# Nanobody variants against a WHG domain-containing protein

The target was a WHG domain-containing protein from the Terrabacteria group.

Target sequence: MAAVNARSVAKALNCSTQPIFSYFSGMDDLKNALDQKAHDVFEQTVSEEAKDCPALEGSSNAYVRFATEQPRLFAHMFLREDGGMQSFGSELAREPMITAEASEKGLDSEKAKRVCEDVMLYAHGLAAMQATGRTNFTQPQIAQRVHEMHEMLLKK

Starting nanobody, numbered sequentially along the chain: QVQLQESGGGLVQAGGSLRLSCAASGRTSNIGLMGWFRKAPGKEREFVAAIILSKDKPYYADSVKGRFAFSRDNAKNTVYLQMNSLKPEDTAVYYCVAAPSLFALFFGGLLRVYWGQGTQVTVSS

A model of the two together, with the target as the first chain:
């Protein structure tokens, strides 16, 4: 059971100047505010990290960086019992990434799909390990690991 | 926070052309990807085309490659989809999409992905 309370939401939002209870109409409103904050932080991280990389690797590196730097927000967004990562398997959400990979690497659609899925699965494993403190890789080490896995998958 | 408005749909005969527009307004500074999806009756939504803004290179679904062309006007926060050699199977509601990145769309369950209300394209035989 994921427990969220008004005190923890106010801390995550860094908003001490407003009466948090008069602004929110219950725990659902508080959870929505936390989701918005998590999305804002993640969007900034992704924008900066993915700018100059191949689309698949840049996105993967940003995902792991977010998990490393914001482990609680990462868990809130991506490690939910209610299936918060539902789109990881969604065919619709994957099509633009697969199309970009196929174009960038000259692959047929089925090969590009397998490569994208496996790289993102690998990146999720790295992210989970970083967020829980089980590994402590630097961002350059993450980028190199993602790159090496990507290259291995392209050779098959 | 981001609003997308599609226009340019309509009725056209097979072999004809249409140009769709999608204007973005609101908090657009964090958008890194814009694109198009379509939904035909009885079918799942289908990817059509997208551009990763930092790379300035569009990507197309196989079903439209060579027939559709994506372009943009950064001054107007607007993207365009030129649709040529239209076929009856292109009939669908076309939705504009915007996201912070291609990654955000891929993990879209909790990530901010913005959708337009759609514009109908009908291609008659």
């Amino acid at each position: 059971m994921a427990a969220v309370n008004a005190r923890s939401v106010a801390k995550a939002l860094n908003c001490s100047t407003q009466p948090i209870f008069s602004y929110f109409s219950g725990m659902d409103d508080l959870k929505n505010a936390l989701d918005q904050k998590a999305h804002d932080v993640f969007e900034q991280t992704v924008s900066e990290e993915a700018k100059d990389c191949p689309a698949l690797e840049g996105s993967s590196n940003a995902y792991v960086r977010f998990a490393t730097e914001q482990p609680r927000l990462f868990a809130h967004m991506f490690l939910r019992e209610d299936g918060g990562m539902q789109s990881f398997g969604s065919e619709l959400a994957r099509e633009p990434m697969i199309t970009a990979e196929a174009s960038e690497k000259g692959l047929d659609s089925e090969k590009a799909k397998r490569v994208c899925e496996d790289v993102m699965l690998y990146a999720h494993g790295l992210a989970a390990m970083q967020a829980t403190g089980r590994t402590n890789f630097t961002q350059p080490q993450i980028a190199q690991r993602v790159h090496e896995m990507h290259e291995m998958l392209l050779k098959k | 926070q981001v609003q997308l408005q599609e226009s340019g749909g309509g009725l056209v005969q097979a072999g004809g052309s249409l140009r769709l527009s999608c204007a973005a307004s609101g908090r657009t500074s964090n958008i890194g990807l814009m694109g198009w999806f379509r939904k035909a009756p009885g079918k799942e939504r289908e990817f059509v085309a997208a551009i990763i803004l930092s790379k300035d290179k569009p990507y197309y679904a196989d079903s439209v490659k060579g027939r559709f062309a994506f372009s943009r006007d950064n001054a107007k926060n607007t993207v365009y989809l030129q649709m040529n050699s239209l076929k009856p199977e292109d009939t669908a509601v076309y939705y504009c999409v915007a996201a912070p990145s291609l990654f955000a769309l891929f993990f879209g369950g909790l990530l901010r992905v913005y959708w337009g209300q759609g514009t109908q394209v009908t291609v008659s035989s």

All structures and binding outcomes here were predicted by computation, and none was measured.

Step 1. Gly108Asp, in the nanobody's CDR3 loop, gave what was predicted to be a poorer binder than the starting design. Gly108 had only grazed target Ser87, and with aspartate the binder could not be placed reliably on the target. The lost contact explained little, but the loop may have needed glycine's small size or backbone freedom. The starting sequence remained the working design.

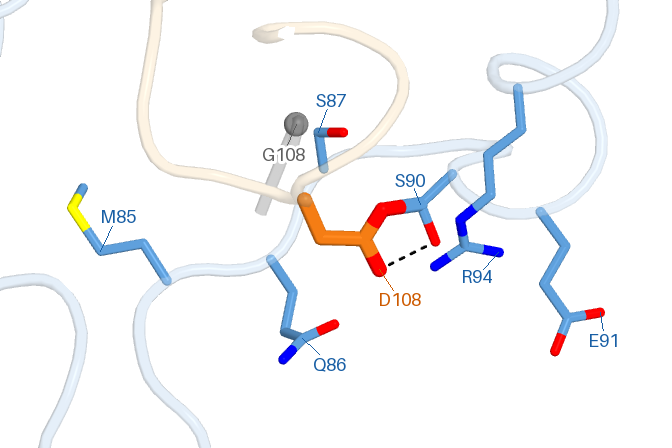
Gly108Asp, with the old residue in gray, the new one in orange and target residues, including Gln86, Ser87 and Glu91, in blue. Only one of the repeated predictions is pictured each time, with dashes for its possible hydrogen bonds; the description keeps to bonds found in a majority of the models.

Step 2. The predicted effect of Phe103Lys, in CDR3, on binding was negative. The phenyl ring had rested against target Phe42, Ser59, Tyr63 and Met120, whereas the lysine variant yielded no dependable binding arrangement. A long, positively charged side chain probably suited this largely nonpolar site poorly. The swap was discarded.

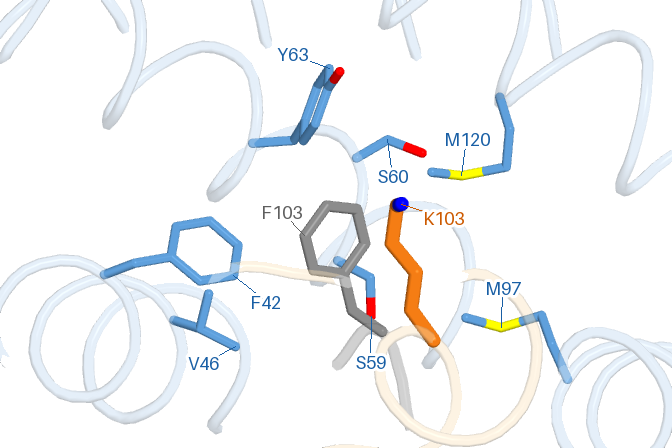
Phe103Lys, with the variant laid onto the earlier design's pose, beside target Phe42, Ser59, Tyr63 and Met120.

Step 3. Against the working design, Lys55Ala in CDR2 was modelled as roughly equivalent. Lys55 had hydrogen-bonded to the backbone of target Cys53, while alanine only brushed target Pro54. That bond apparently contributed little, and the working design stayed unchanged.

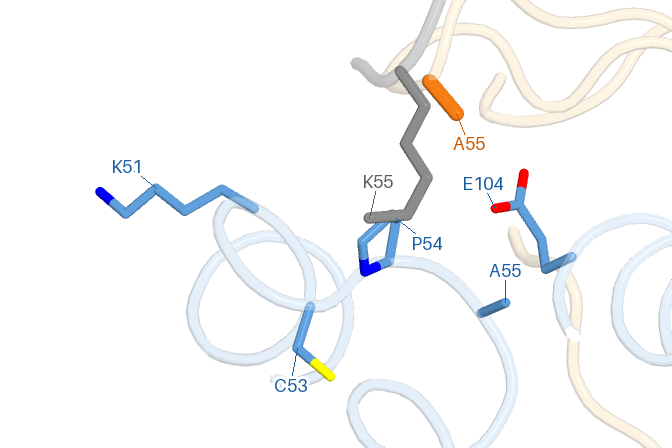
Lys55Ala near target Cys53, Pro54 and Ala55.

Step 4. Incorporating Ala104Leu into CDR3 was predicted to boost affinity. Alanine had made no lasting contact, but leucine reached target His39, Phe42 and Glu43. Binder Phe106 also gained target Leu56, and binder Phe107 gained target Ser59 and Ser60. In exchange, binder Leu110 lost its backbone hydrogen bond to target His39 and its packing against target Met77 and Arg80. The larger nonpolar side chain plausibly filled unused space along the target helix. The swap entered the working design.

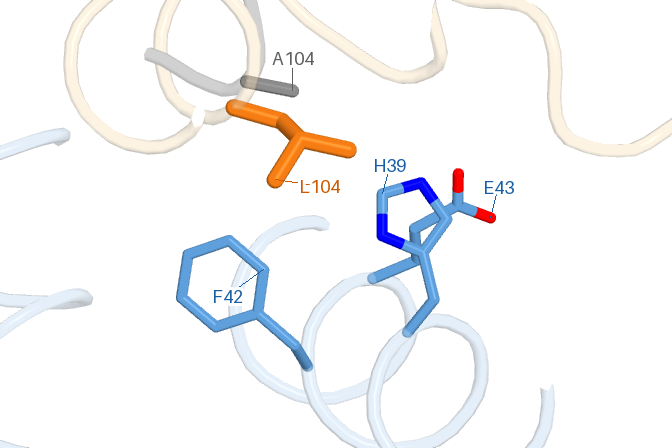
Ala104Leu beside target His39, Phe42 and Glu43.

Step 5. Arg112Tyr, late in CDR3, gave a binder expected to be better than the working design. Arginine had lain against target His39, and tyrosine lay against target Asp35 instead. Binder Leu104 lost contact with target Glu43, as did binder Phe107 with target Phe88. A neutral ring may have suited this surface better than a flexible cation, but the contacts did not clearly explain the gain. The swap was carried forward with Ala104Leu.

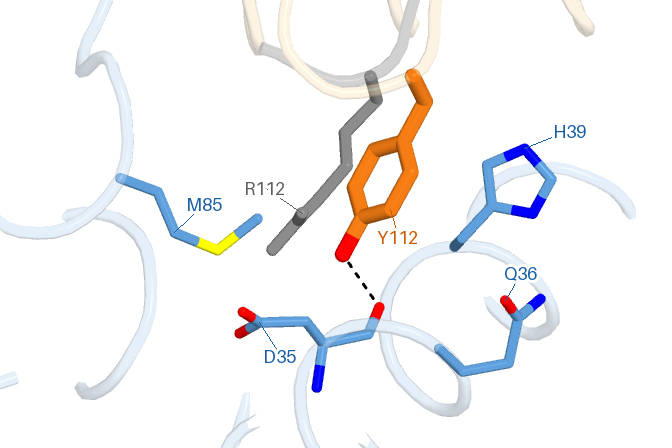
Arg112Tyr with target Asp35, Gln36, His39 and Met85.

Step 6. The computed effect of Phe103Thr on binding was strongly positive. In the working design, Phe103 had contacted target Phe42, Val46, Ser59, Ala62 and Tyr63, and its backbone had hydrogen-bonded to that serine. Threonine kept the packing against target Phe42, Val46 and Ser59 and also hydrogen-bonded to the serine. Elsewhere, binder Ser101 gained a hydrogen bond to target Glu43, and binder Leu110 met target Leu92. A compact residue offering both a methyl and a hydroxyl group may have let the loop settle more favorably. The swap joined the working design.

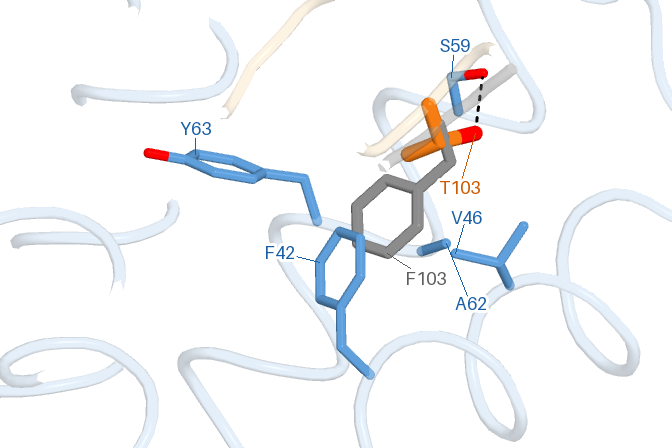
Phe103Thr among target Phe42, Val46, Ser59, Ala62 and Tyr63.

Step 7. Compared with the working design, Leu104Ile was predicted to bind more weakly. Leu104 by now contacted target Phe42 and Phe78, and isoleucine did the same. However, binder Leu110 moved from target Leu92 and Ala93 to target Asp35 and Met77, forming a backbone-to-backbone hydrogen bond with the methionine. Binder Tyr112 lost the hydrogen bond it had come to make with that same backbone. Branching closer to the main chain may have disturbed the rest of the loop. Leucine was retained.

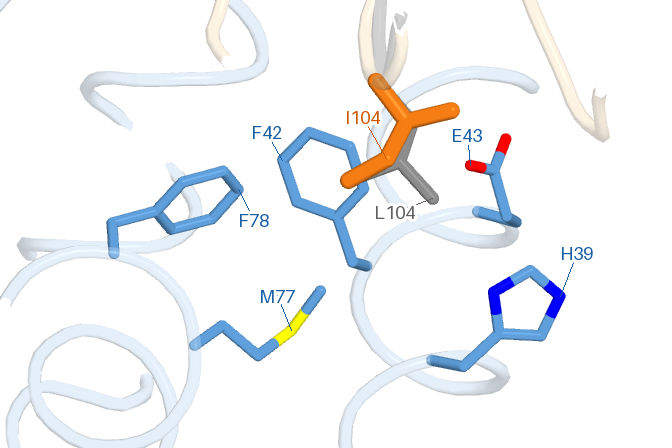
Leu104Ile near target Phe42, Met77 and Phe78.

Step 8. Introducing Phe107Leu into CDR3 was predicted to reduce affinity. The ring had touched target Ser59, Ser60, Tyr63, Met120 and Ala123. Leucine gave up target Ser60 and Ala123 and picked up target Phe42, while binder Pro100 and Ser101 both lost their hold on target Glu43. This pocket seemed to prefer a broad aromatic ring to a smaller aliphatic group, and Phe107 stayed.

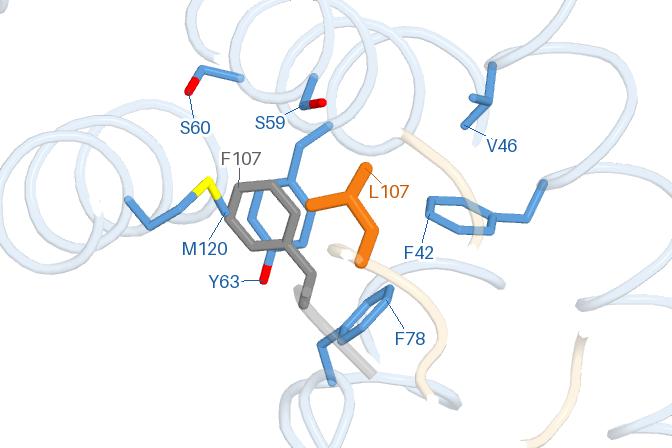
Phe107Leu with target Phe42, Ser59, Ser60, Tyr63 and Met120.

Step 9. Phe106Leu, at the neighboring position, was modelled as a poorer binder than the working design. Phenylalanine had spanned target Leu56, Arg94, Met97, Cys116 and Met120, but leucine reached only the methionines. It probably left part of this mostly hydrophobic pocket empty. The swap was not kept.

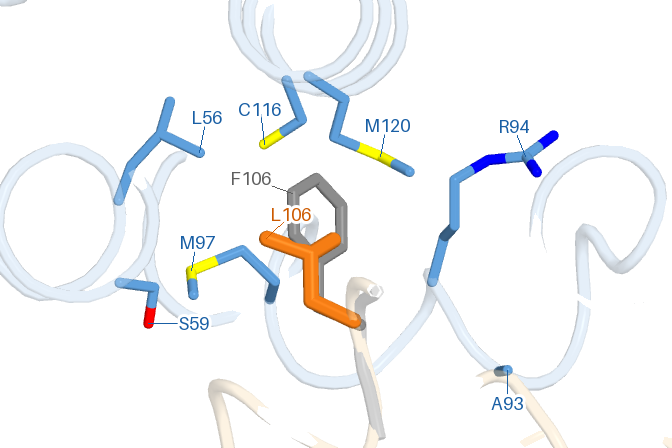
Phe106Leu among target Leu56, Arg94, Met97, Cys116 and Met120.

Step 10. The predicted effect of Leu102Gly, in CDR3, was strongly negative. Leucine had sat against target Pro96 and Met97, whereas glycine held no stable contact, and the binder shifted on the target. Binder Arg45 lost target Leu92, and binder Phe47 moved from target Glu95 and Pro96 to that leucine. New contacts, from binder Phe37 to target Phe88 and from binder Ile52 to target Pro96, did not compensate. The swap likely removed a hydrophobic anchor and loosened the loop. Leu102 was retained.

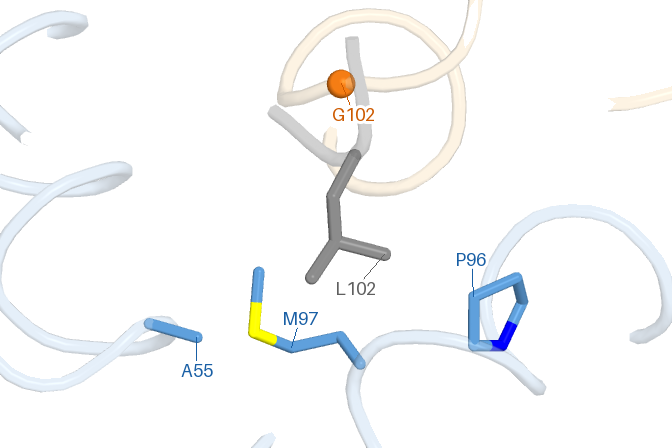
Leu102Gly beside target Ala55, Pro96 and Met97.

Step 11. Relative to the working design, Thr103Arg was computed to bind far more weakly. Arginine still touched target Val46 and Ser59, but lost threonine's packing against target Phe42 and its hydrogen bond to the serine. The binder changed position, and its Tyr112 no longer bonded to the backbone of target Met77. As with lysine in step 2, a long cation appeared ill suited to this site. Thr103 stayed.

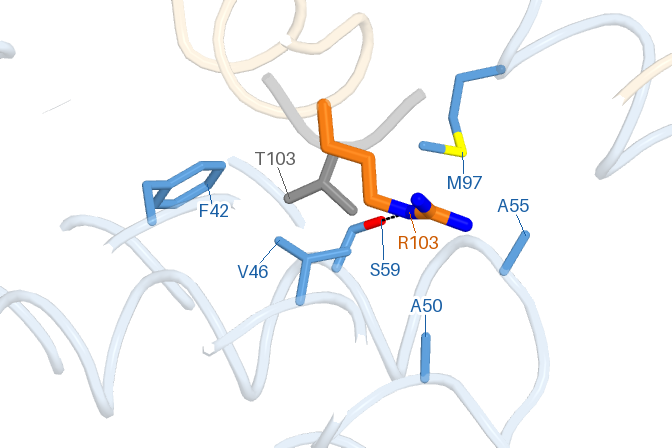
Thr103Arg near target Phe42, Val46 and Ser59.

Step 12. Incorporating Leu111Trp into CDR3 was predicted to leave affinity about the same. Leu111 had packed against target His39, Phe42 and Met77 at the start, but in the working design it only skimmed target Gln86. Tryptophan lay against target Gly83 and Gln86 and hydrogen-bonded to the glycine's backbone. These added contacts apparently brought little net benefit, and the swap was not adopted.

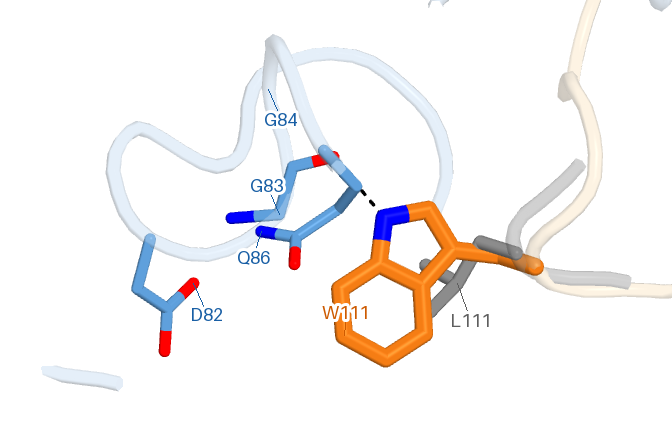
Leu111Trp with target Asp82, Gly83, Gly84 and Gln86.

Step 13. Phe106Val gave a binder expected to be poorer than the working design. Like leucine in step 9, valine kept target Met97 and Met120 but lost target Leu56, Arg94 and Cys116. Both results suggested that hydrophobicity was not enough here without the reach of the ring. Phe106 was kept.

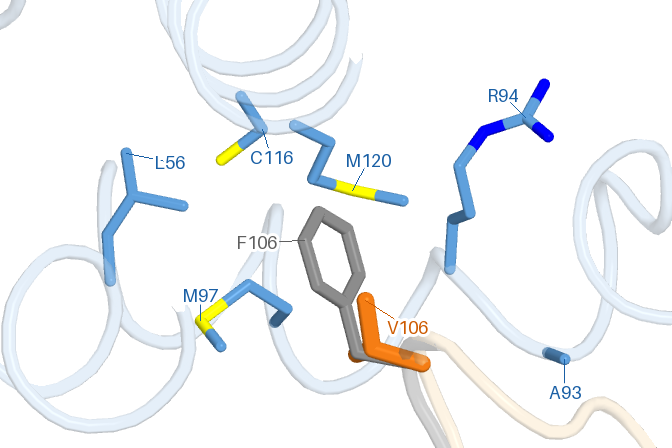
Phe106Val among target Leu56, Arg94, Met97, Cys116 and Met120.

Step 14. The modelled effect of Gly109Leu, in CDR3, on binding was strongly negative. Glycine had made only glancing contact with target Ser87 and Ala93, while leucine pressed against target Met77 and Phe78. Binder Leu104 lost target Phe78, and binder Leu110 left target Leu92 and Ala93 for target Phe88. The new side chain may have competed with Leu104 for space and distorted a bend that depended on glycine. The swap was discarded.

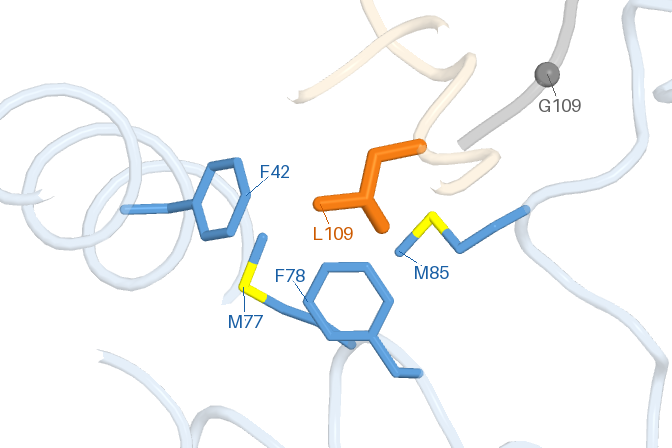
Gly109Leu, with the old binder laid onto the new pose, beside target Phe42, Met77, Phe78 and Met85.

Step 15. Against the working design, Ser101Glu in CDR3 was predicted to bind much more weakly. Serine's hydrogen bond to target Glu43 disappeared, and glutamate rested against target Val46. As in step 7, binder Leu110 moved from target Leu92 and Ala93 to target Asp35 and Met77, and binder Tyr112 lost its hydrogen bond. The likely cause was replacing a hydrogen-bond donor with a negative charge beside an acidic target residue. Ser101 was retained.

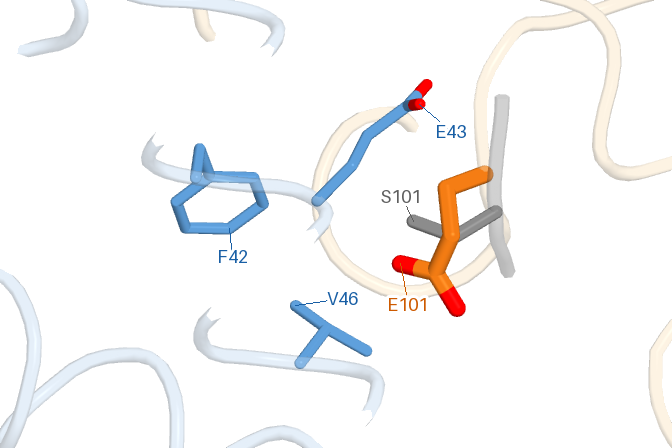
Ser101Glu near target Phe42, Glu43 and Val46.

The best design overall was Phe103Thr/Ala104Leu/Arg112Tyr. It was predicted to bind far better than the starting nanobody, and its interface was modelled with confidence.

Final sequence: QVQLQESGGGLVQAGGSLRLSCAASGRTSNIGLMGWFRKAPGKEREFVAAIILSKDKPYYADSVKGRFAFSRDNAKNTVYLQMNSLKPEDTAVYYCVAAPSLTLLFFGGLLYVYWGQGTQVTVSS

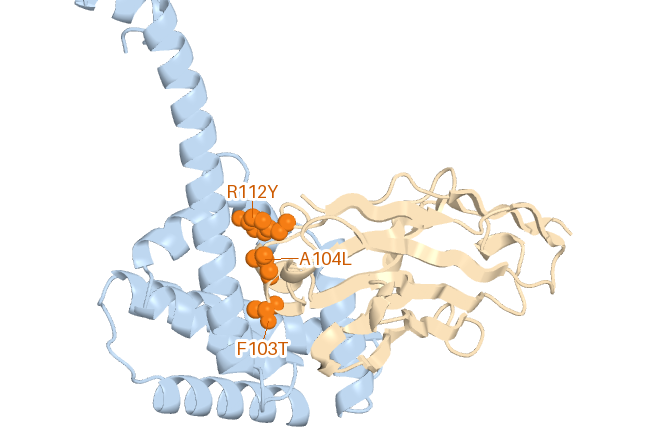
The whole final complex, with the target in pale blue, the binder in pale orange and the Phe103Thr/Ala104Leu/Arg112Tyr side chains as orange spheres.

The predictions favored a binder whose CDR3 laid closely fitted nonpolar side chains against the target's helices. Phenylalanine was preferred at binder positions 106 and 107, which shared target Met120 and reached target Leu56 and Tyr63, respectively. Leucine was preferred at 102, against target Pro96 and Met97, and at 104, against target Phe42 and Phe78. Small hydroxyl-bearing residues suited the polar partners, with binder Ser101 bonding to target Glu43 and binder Thr103 to target Ser59. Tyrosine was favored over arginine at 112, where it ended up against target His39 and bonded to the backbone of target Met77. Binder Phe37, Arg45, Phe47 and Tyr59 covered the target helix from Leu92 to Glu104, although their preferences went untested.

The predictions disfavored long cations at binder position 103, glutamate at 101, glycine at 102, isoleucine at 104 and smaller aliphatic residues at 106 or 107. They also preferred glycine to aspartate at 108 and to leucine at 109, even though these glycines scarcely met the target.